Biochemist: The target is a helix-turn-helix domain-containing protein from Kordiimonas sp.

Target sequence: MDNLKRTIGQRVKLLRSARHLSQEQLAEEIGRGISSISKLERGIMMPGIDTLVLLAGALNCSLDDFVRPLEDTAMKAKGRGERAHLDQEAWAVLANLDNVELKAVISTARAISDLHKSRS

Starting antibody Fv, numbered sequentially along each chain: VH: QVQLVESGGGVVQPGRSLRLSCAASGFNFSYRVLHWVRQAPGKGLEWVALIRQDASEKYYADSVKGRFTISRDNSKNTVYLQVNTLRAEDTALYYCARQLLRDESSLTIILKYWGQGTLVTVSS VL: QSVLTQPPSVSAAPGQMVTISCSGSSSNYERHEFSWYQHLPGTAPKLLIYDNDKRVSGIPDRFSGSKSGTSVTLGITGLQTGDEADYYCGTADSSGNAAVFGGGTKLTVL

Computed backbone of the complex, before any changes:
């Protein structure tokens, strides 16, 4: 349970920062206290389900995004931990993009993928 | 940042129709409840309608029920208000507004972000 | 129909203090939370106060809100000529499916 508080707190902070929101602005958006947001992000307080639903709406994510482990411990080695962190960070950034912006990112990603294939 | 821009207002005769639009930017449109609020000349603010995130829940003021239809196109980040069978008392400046998030049990509606409004004048 | 009652107008001199009341017609509003909006001529309405007494980020602290039972009050201290506007209280109806505004109060700064 203490690991879950830390996981939730880290994900909220990451997603809030990606949206360029202060803790005050997030608290205003969902009707919670600034102190509650601060305690939640520091892993001190377990948020209720009602708070998680509001956070998901404000941060453009699902409830699942708050509770899944940061690291996949099944089958893969240490390098999967860093890859999982990068995947989470990428998702947080992409969740804030509109459709036009997202298409531009996809185009860039495809160009990189095509370059990789041409080396074979 | 957050921006709401209304359009589609104009001068029309009684009994005619208009379609008002509200273009949104700077936030994830599909995750927000949107409202229309109007102000007739010399009068106060009057709530008109709201539409929830998935567009399946729509609510109207009694004064416009059956004549006005709110809708949204999440792919275009746009809310619409179809204003039919217009009457002189529908003359007003029509605002689009975005609600802050609250628990379902909360007895409040908080409209932080507003557009500049679009004017509808019903005149013979 | 408006179920929230506000005085039609209030006035005071620059630098003074004014209060604007907003009251519901029944005990149903005791559990409601209220907002205050400023509406300057030619501009969009602006949220000042939410959840009865919470100031929106960036609103000066000379604006305050309070609630007692079914009645809420907007207080404005250090009045400035730029505060001359219409002021509305707002909440939700008992279903949560309709916004409700007071009739509005015109503030004149003499």
């Amino acid at each position: 349970m203490d690991n879950l508080k830390r996981t939730i707190g880290q994900r909220v902070k990451l997603l809030r920062s990606a949206r360029h929101l202060s803790q005050e602005q997030l608290a205003e958006e969902i009707g919670r206290g600034i102190s509650s947001i601060s305690k939640l992000e520091r892993g001190i307080m377990m948020p209720g389900i009602d708070t998680l639903v509001l956070l998901a709406g404000a941060l453009n994510c699902s409830l699942d995004d708050f509770v899944r482990p940061l690291e996949d411990t099944a089958m893969k080695a240490k390098g999967r931990g860093e890859r999982a962190h990068l995947d989470q960070e990428a998702w947080a950034v992409l969740a804030n993009l509109d459709n036009v912006e997202l298409k531009a990112v996809i185009s860039t990603a495809r160009a990189i993928s095509d370059l990789h294939k041409s080396r074979s | 940042q957050v921006q709401l821009v209304e359009s589609g207002g104009g001068v029309v005769q009684p009994g005619r129709s208009l379609r008002l639009s509200c273009a949104a930017s700077g936030f994830n449109f599909s995750y927000r409840v949107l409202h229309w609020v109007r102000q007739a000349p010399g009068k106060g603010l009057e709530w008109v309608a709201l539409i929830r995130q998935d567009a399946s829940e729509k609510y109207y003021a009694d004064s416009v029920k059956g004549r006005f239809t709110i809708s949204r196109d999440n792919s275009k980040n746009t809310v619409y208000l179809q204003v039919n069978t217009l009457r002189a008392e529908d003359t007003a400046l029509y605002y689009c507004a975005r609600q802050l998030l609250r628990d379902e049990s909360s007895l409040t509606i908080i409209l932080k972000y507003w557009g500049q409004g679009t004017l509808v004048t019903v005149s013979s | 129909q408006s179920v929230l009652t506000q005085p039609p107008s209030v006035s005071a001199a620059p630098g003074q203090m004014v209060t604007i009341s907003c009251s519901g017609s029944s005990s149903n509003y005791e559990r409601h939370e209220f907002s205050w909006y400023q509406h300057l001529p030619g501009t969009a309405p602006k949220l000042l106060i939410y959840d009865n007494d919470k100031r929106v980020s960036g609103i000066p602290d000379r604006f305050s809100g309070s609630k007692s039972g079914t009645s809420v009050t907007l207080g404005i201290t250090g009045l400035q000529t730029g505060d001359e506007a219409d002021y509305y209280c707002g909440t939700a109806d008992s279903s949560g499916n309709a916004a409700v505004f007071g009739g509005g109060t015109k503030l004149t700064v003499l």

Structural biologist: All the structures and outcomes here are computed rather than measured, so real binding may differ.

Biochemist: The first trial is light-chain V56A, in CDR-L2, where the valine only grazes target Glu28. What happens?

Structural biologist: It is predicted to improve binding and becomes the current lead. Alanine grazes Glu28 too, while heavy-chain Tyr31 loses contact with target Gly57, and heavy-chain Leu101 with target Ile30. These contacts don't explain the gain.

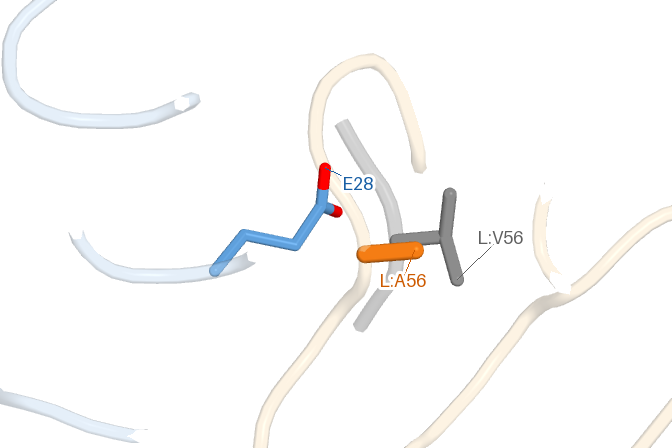
Light-chain V56A beside target Glu28, with the old side chain gray, the new one orange and target residues blue. Each close-up shows one of several predicted models, with close polar atoms joined by dashes; a bond that most other predictions lack is treated as absent in the text.

Biochemist: What about light-chain E33K, at a CDR-L1 glutamate with no lasting hold on the target?

Structural biologist: This is predicted to improve binding, so it is carried forward. The lysine makes no stable contact either, but heavy-chain Tyr31 rests against target Gly57 again. The charge reversal may suit the target's acidic patch from a distance.

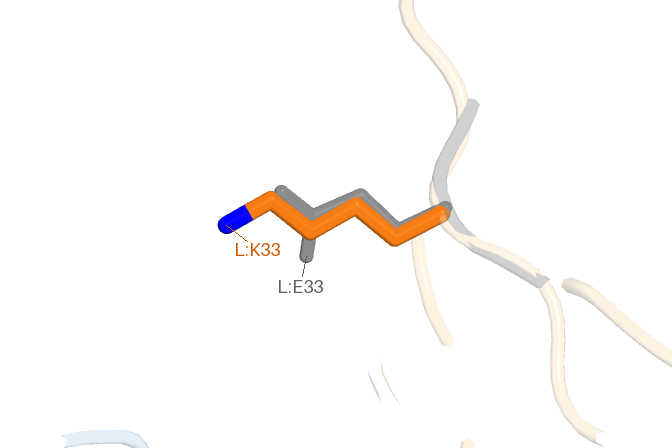
Light-chain E33K, with the old binder overlaid on the new pose and no target residue near enough to draw.

Biochemist: Heavy-chain R102H is in CDR-H3. The arginine hydrogen-bonds to the backbone of target Glu28 and Glu29 and lies against Gly31.

Structural biologist: The mutation is predicted to impair binding severely and is dropped. Histidine only brushes target Glu29, Ile30 and Gly31, though light-chain Ser57 gains a hydrogen bond to Glu28. Arginine probably caps the end of this target helix, where backbone carbonyls need donors, and histidine seems too short for that.

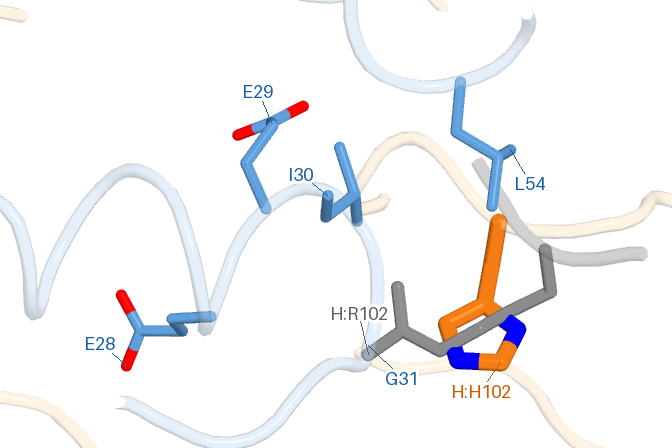
Heavy-chain R102H with target Glu28, Glu29, Ile30, Gly31 and Leu54.

Biochemist: And heavy-chain F27M, replacing a CDR-H1 phenylalanine that doesn't engage the target?

Structural biologist: Predicted binding is about the same, so the current lead stays. Methionine skims target Asp98. Heavy-chain Arg32 gains hydrogen bonds to the backbone of target Gly57 and Ala58, and light-chain Ser57 to Glu28, with no evident benefit.

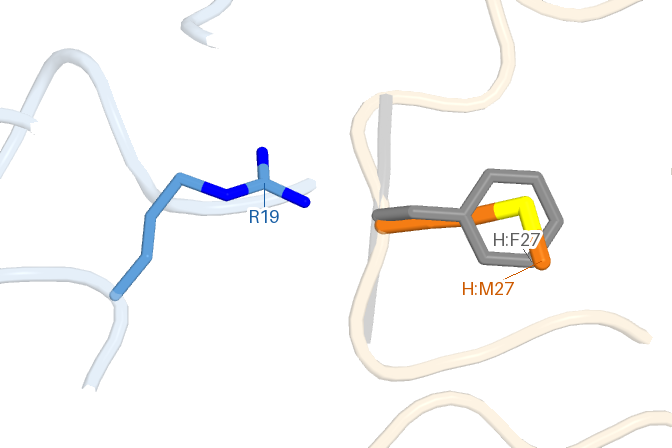
Heavy-chain F27M near target Arg19.

Biochemist: Next come heavy-chain F27K, K112Y and Y113H together. Phe27 has no regular target partner. In CDR-H3, Lys112 lies along target Glu28 and forms a salt bridge with it, while Tyr113 grazes Glu29.

Structural biologist: The set is predicted to impair binding greatly and is discarded. No reliable arrangement of the complex emerges, so new contacts can't be described. Losing the salt bridge is a plausible cause, but any of the mutations could contribute.

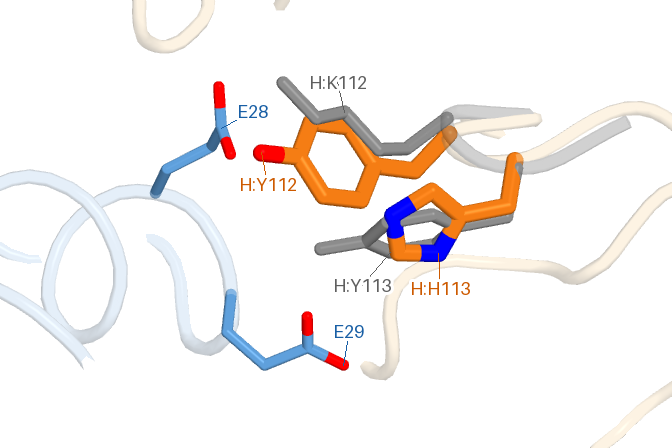
Heavy-chain K112Y and Y113H, overlaid on the earlier design's pose, with target Glu28 and Glu29.

Biochemist: Take heavy-chain R32V with light-chain R31K and A56V. Heavy-chain Arg32, in CDR-H1, forms a salt bridge with target Glu29. Light-chain Arg31 makes no stable contact, and Ala56 just brushes target Glu28.

Structural biologist: They are predicted to impair binding, and none is kept. Heavy-chain Val32 loses touch with the target, light-chain Lys31 stays clear, and light-chain Val56 still brushes Glu28. Heavy-chain Tyr31 picks up target Ala56. Removing a partner of Glu29 may hurt, but this trial also undoes the favorable V56A.

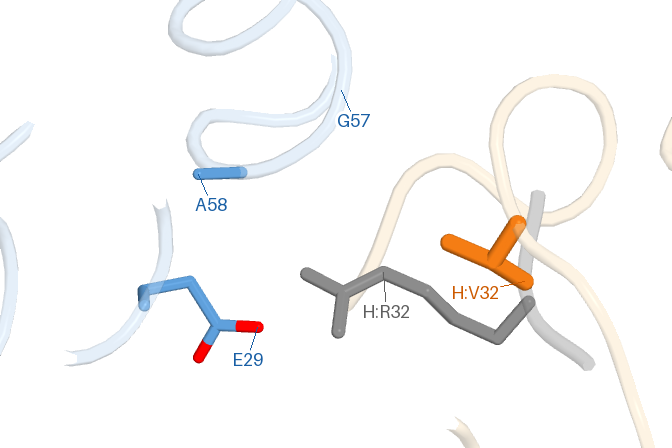
Heavy-chain R32V with target Glu29, Gly57 and Ala58.

Biochemist: How about heavy-chain R32Y with L107K? Arg32 has that salt bridge to target Glu29, while Leu107 in CDR-H3 has no steady partner on the target.

Structural biologist: The pair is predicted to improve binding, and both enter the current lead. Tyr32 hydrogen-bonds to Glu29 and lays its ring against it, while Lys107 stays off the target. This suggests that position 32 can do without a charge if it still reaches Glu29, although the added lysine may share the credit.

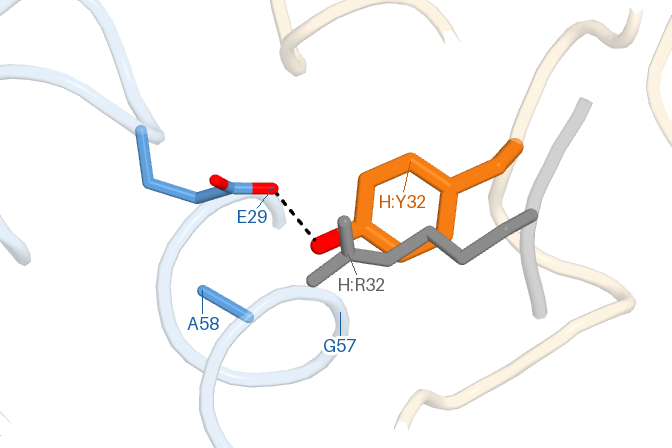
Heavy-chain R32Y with target Glu29, Gly57 and Ala58.

Biochemist: Then heavy-chain E104P and S105G in CDR-H3, plus light-chain H32S in CDR-L1. None of the old residues holds onto the target.

Structural biologist: Together they are predicted to improve binding, and all are carried forward. The new residues make no stable contacts either, so the interface offers no explanation. Proline and glycine might favor a useful turn in CDR-H3, or removing an acid might help, but no mutation is isolated.

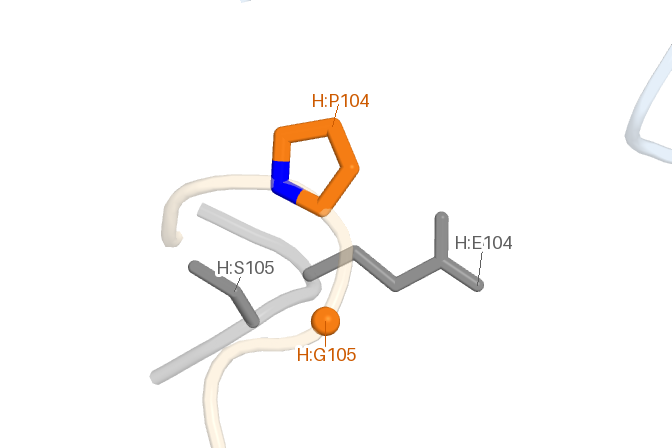
Heavy-chain E104P and S105G, with the old binder overlaid on the new pose and no target residue within drawing range.

Biochemist: What of heavy-chain S30A, D54N and R102K? Ser30 in CDR-H1 and Asp54 in CDR-H2 don't engage the target. Arg102 bonds to the backbone of target Glu28 and Glu29 and touches Gly31.

Structural biologist: This combination is predicted to impair binding sharply, so it is set aside. Ala30 and Asn54 remain uninvolved, and Lys102 keeps the Gly31 contact but loses the hydrogen bonds. Heavy-chain Leu101 shifts from target Ile30 toward Glu29. If position 102 is responsible, as the histidine result suggests, charge alone cannot replace arginine's broad, hydrogen-bonding guanidinium group.

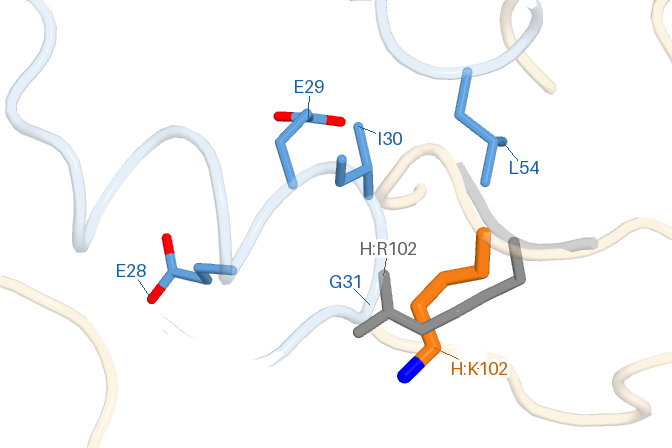
Heavy-chain R102K with target Glu28, Glu29, Ile30, Gly31 and Leu54.

Biochemist: Heavy-chain K112H, by itself, replaces the lysine that lies along target Glu28 and pairs with its charge.

Structural biologist: That is predicted to impair binding, and the lysine stays. Histidine still touches Glu28 and hydrogen-bonds to it, but the salt bridge is gone. Histidine is mostly neutral, so this site probably prefers a full positive charge, which also fits the trial containing K112Y.

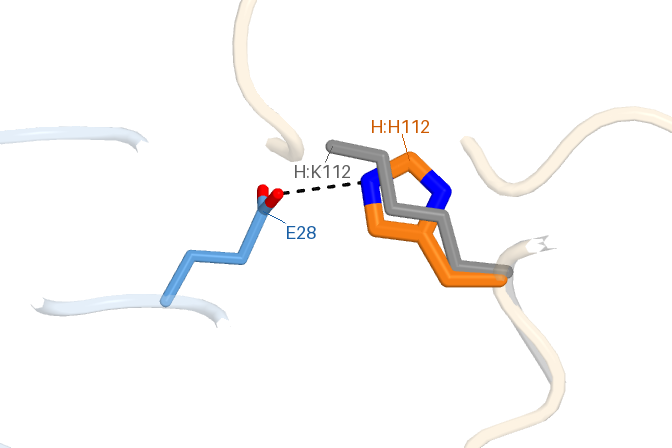
Heavy-chain K112H beside target Glu28, with the old binder overlaid on the new pose.

Biochemist: Now heavy-chain S30F, Y32Q and L101P. Ser30 makes no lasting contact. Tyr32 hydrogen-bonds to target Glu29 and rests against it and Gly57. Leu101, in CDR-H3, nestles among target Ile30, Leu54, Gly57 and Ala58, with a backbone-to-backbone hydrogen bond to Glu29.

Structural biologist: They are predicted to impair binding substantially and are not adopted. Phe30 finds no partner, Gln32 merely grazes Gly57, and Pro101 retains only Leu54. Heavy-chain Lys112 and Tyr113 move toward Glu29, and Lys112 stops lying against Glu28. Proline lacks a backbone NH and leucine's reach, so it probably suits this hydrophobic patch poorly, though losing Tyr32 may matter too.

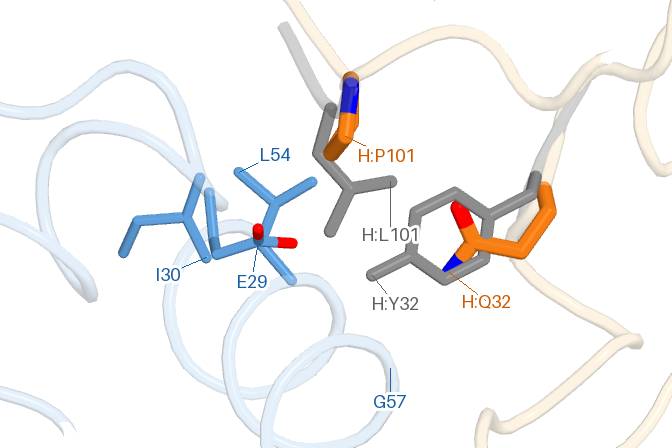
Heavy-chain L101P and Y32Q with target Glu29, Ile30, Leu54 and Gly57, the old binder overlaid on the new pose.

Biochemist: Does heavy-chain Y113F change anything? The tyrosine only brushes target Glu29.

Structural biologist: It is predicted to leave binding essentially unchanged and isn't kept. Phenylalanine brushes Glu29 in the same way, so the hydroxyl seems dispensable.

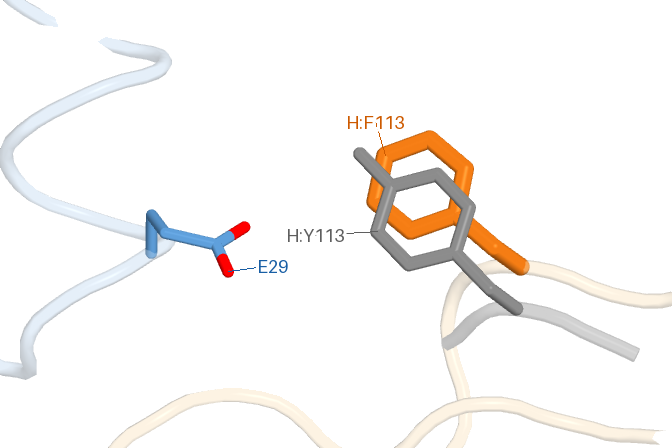
Heavy-chain Y113F beside target Glu29.

Biochemist: And heavy-chain D54Y, at the CDR-H2 aspartate with no regular target contact?

Structural biologist: Predicted binding hardly moves, and the current lead stands. Tyrosine doesn't engage the target either. Apparently, removing an acid doesn't help at every position.

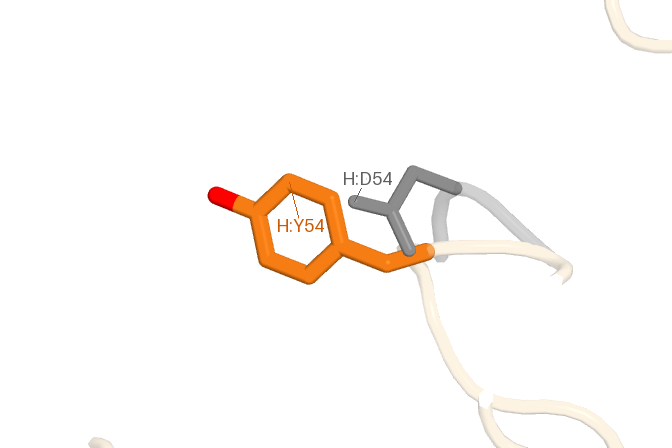
Heavy-chain D54Y, with the old binder overlaid on the new pose and no target residue close enough to show.

Biochemist: Consider heavy-chain Q53V and L100V with light-chain Y50N. Gln53 in CDR-H2 has no stable target contact. Leu100 in CDR-H3 rests on target Glu28 and Glu29, and the framework residue Tyr50 leans on Glu28.

Structural biologist: These are predicted to impair binding markedly and are left behind. Val53 stays clear, while Val100 only skims Glu29 and Asn50 only skims Glu28. Heavy-chain Arg102 also loses its bond to the Glu29 backbone. The larger side chains probably cover the glutamates' nonpolar stems and support Arg102, but their individual shares are unknown.

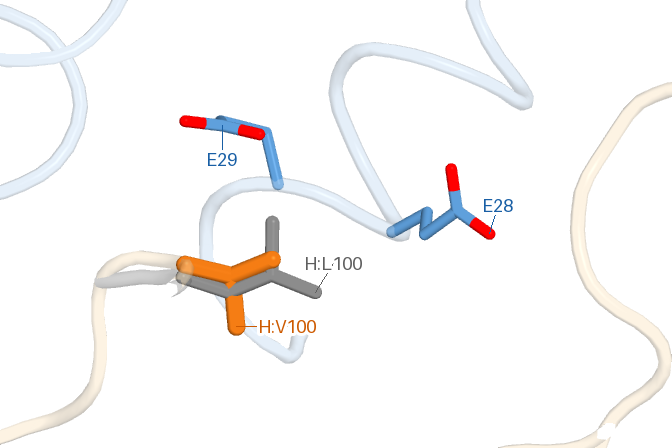
Heavy-chain L100V with target Glu28 and Glu29.

Biochemist: What about heavy-chain D54N, L100K and R102L? Asp54 is uninvolved, Leu100 covers target Glu28 and Glu29, and Arg102 bonds to their backbone beside Gly31.

Structural biologist: The trio is predicted to impair binding heavily and is rejected. The complex has no dependable pose from which to read contacts. Leucine's side chain cannot donate hydrogen bonds, which fits the other losses at position 102, but L100K could also be costly.

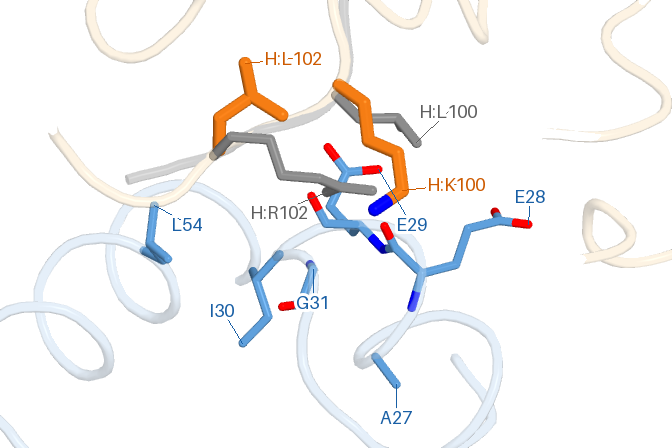
Heavy-chain L100K and R102L, overlaid on the earlier design's pose, with target Ala27 through Gly31 and Leu54.

Biochemist: Heavy-chain G26E is in CDR-H1, where the glycine makes glancing contact with target Arg19.

Structural biologist: No real change in binding is predicted, so the glycine stays. Glu26 gains a backbone hydrogen bond with Arg19, which may be too exposed to count for much.

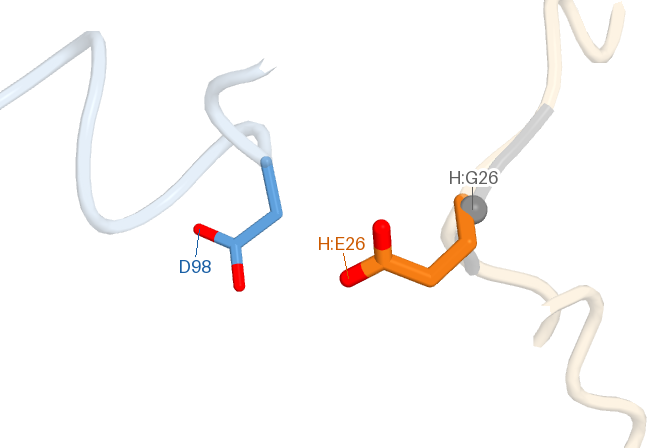
Heavy-chain G26E near target Asp98, with the old binder overlaid on the new pose.

Biochemist: And heavy-chain G26W, at the same glycine by target Arg19?

Structural biologist: Predicted binding is much the same, and the current lead is retained. Tryptophan settles against target Asn96 and Glu101, outside the main site, where extra contact seems to add little.

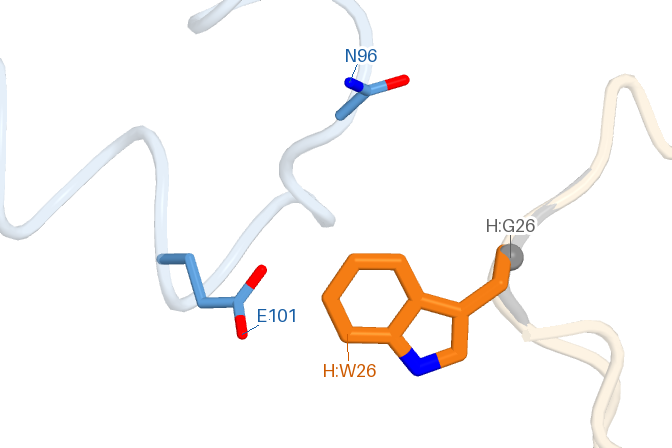
Heavy-chain G26W with target Asn96 and Glu101, the old binder overlaid on the new pose.

Biochemist: Which design is best overall?

Structural biologist: The one combining heavy-chain R32Y, E104P, S105G and L107K with light-chain H32S, E33K and V56A. It is predicted to bind far better than the start, with a confidently modelled interface.

Its sequence is: VH: QVQLVESGGGVVQPGRSLRLSCAASGFNFSYYVLHWVRQAPGKGLEWVALIRQDASEKYYADSVKGRFTISRDNSKNTVYLQVNTLRAEDTALYYCARQLLRDPGSKTIILKYWGQGTLVTVSS VL: QSVLTQPPSVSAAPGQMVTISCSGSSSNYERSKFSWYQHLPGTAPKLLIYDNDKRASGIPDRFSGSKSGTSVTLGITGLQTGDEADYYCGTADSSGNAAVFGGGTKLTVL

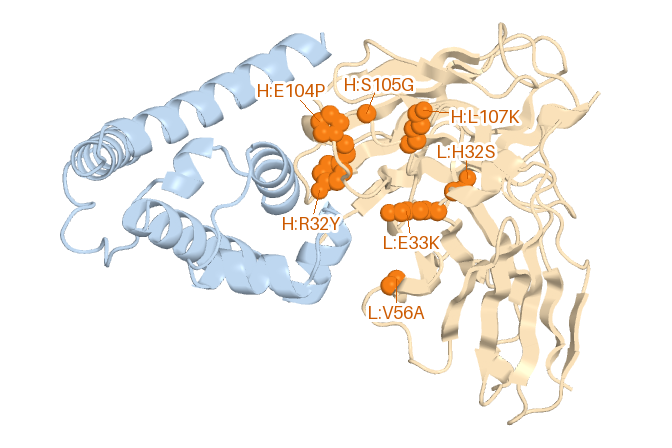
The whole final complex, with the target pale blue, the binder pale orange and side chains that differ from the start as orange spheres.

Biochemist: So what does this target want from a binder?

Structural biologist: The predictions favor surrounding target Glu28 and Glu29. On the heavy chain, that means arginine at 102 for their backbone, a positive charge at 112 for Glu28, and a side chain at 32, such as tyrosine, that reaches Glu29. Heavy-chain Leu100 and light-chain Tyr50 supply bulky cover, while heavy-chain Leu101 fills the hydrophobic patch around target Ile30, Leu54, Gly57 and Ala58.

Other modelled contacts are never mutated, so their importance is untested. Heavy-chain Arg98 pairs with target Glu29 and heavy-chain Asp103 with target Arg32, despite the nearby acid of target Asp50. Light-chain Ser57 bonds to Glu28, and heavy-chain Asn28 and Tyr31 meet target Ala56 and Gly57.

The predictions argue against replacing heavy-chain Arg102 or neutralizing Lys112 and, less certainly, against shrinking the covering residues or putting proline at heavy-chain 101. Added contacts around heavy-chain 26 and 27 bring little. They favor keeping the core intact and exploring the surrounding loops, where most of the retained mutations lie.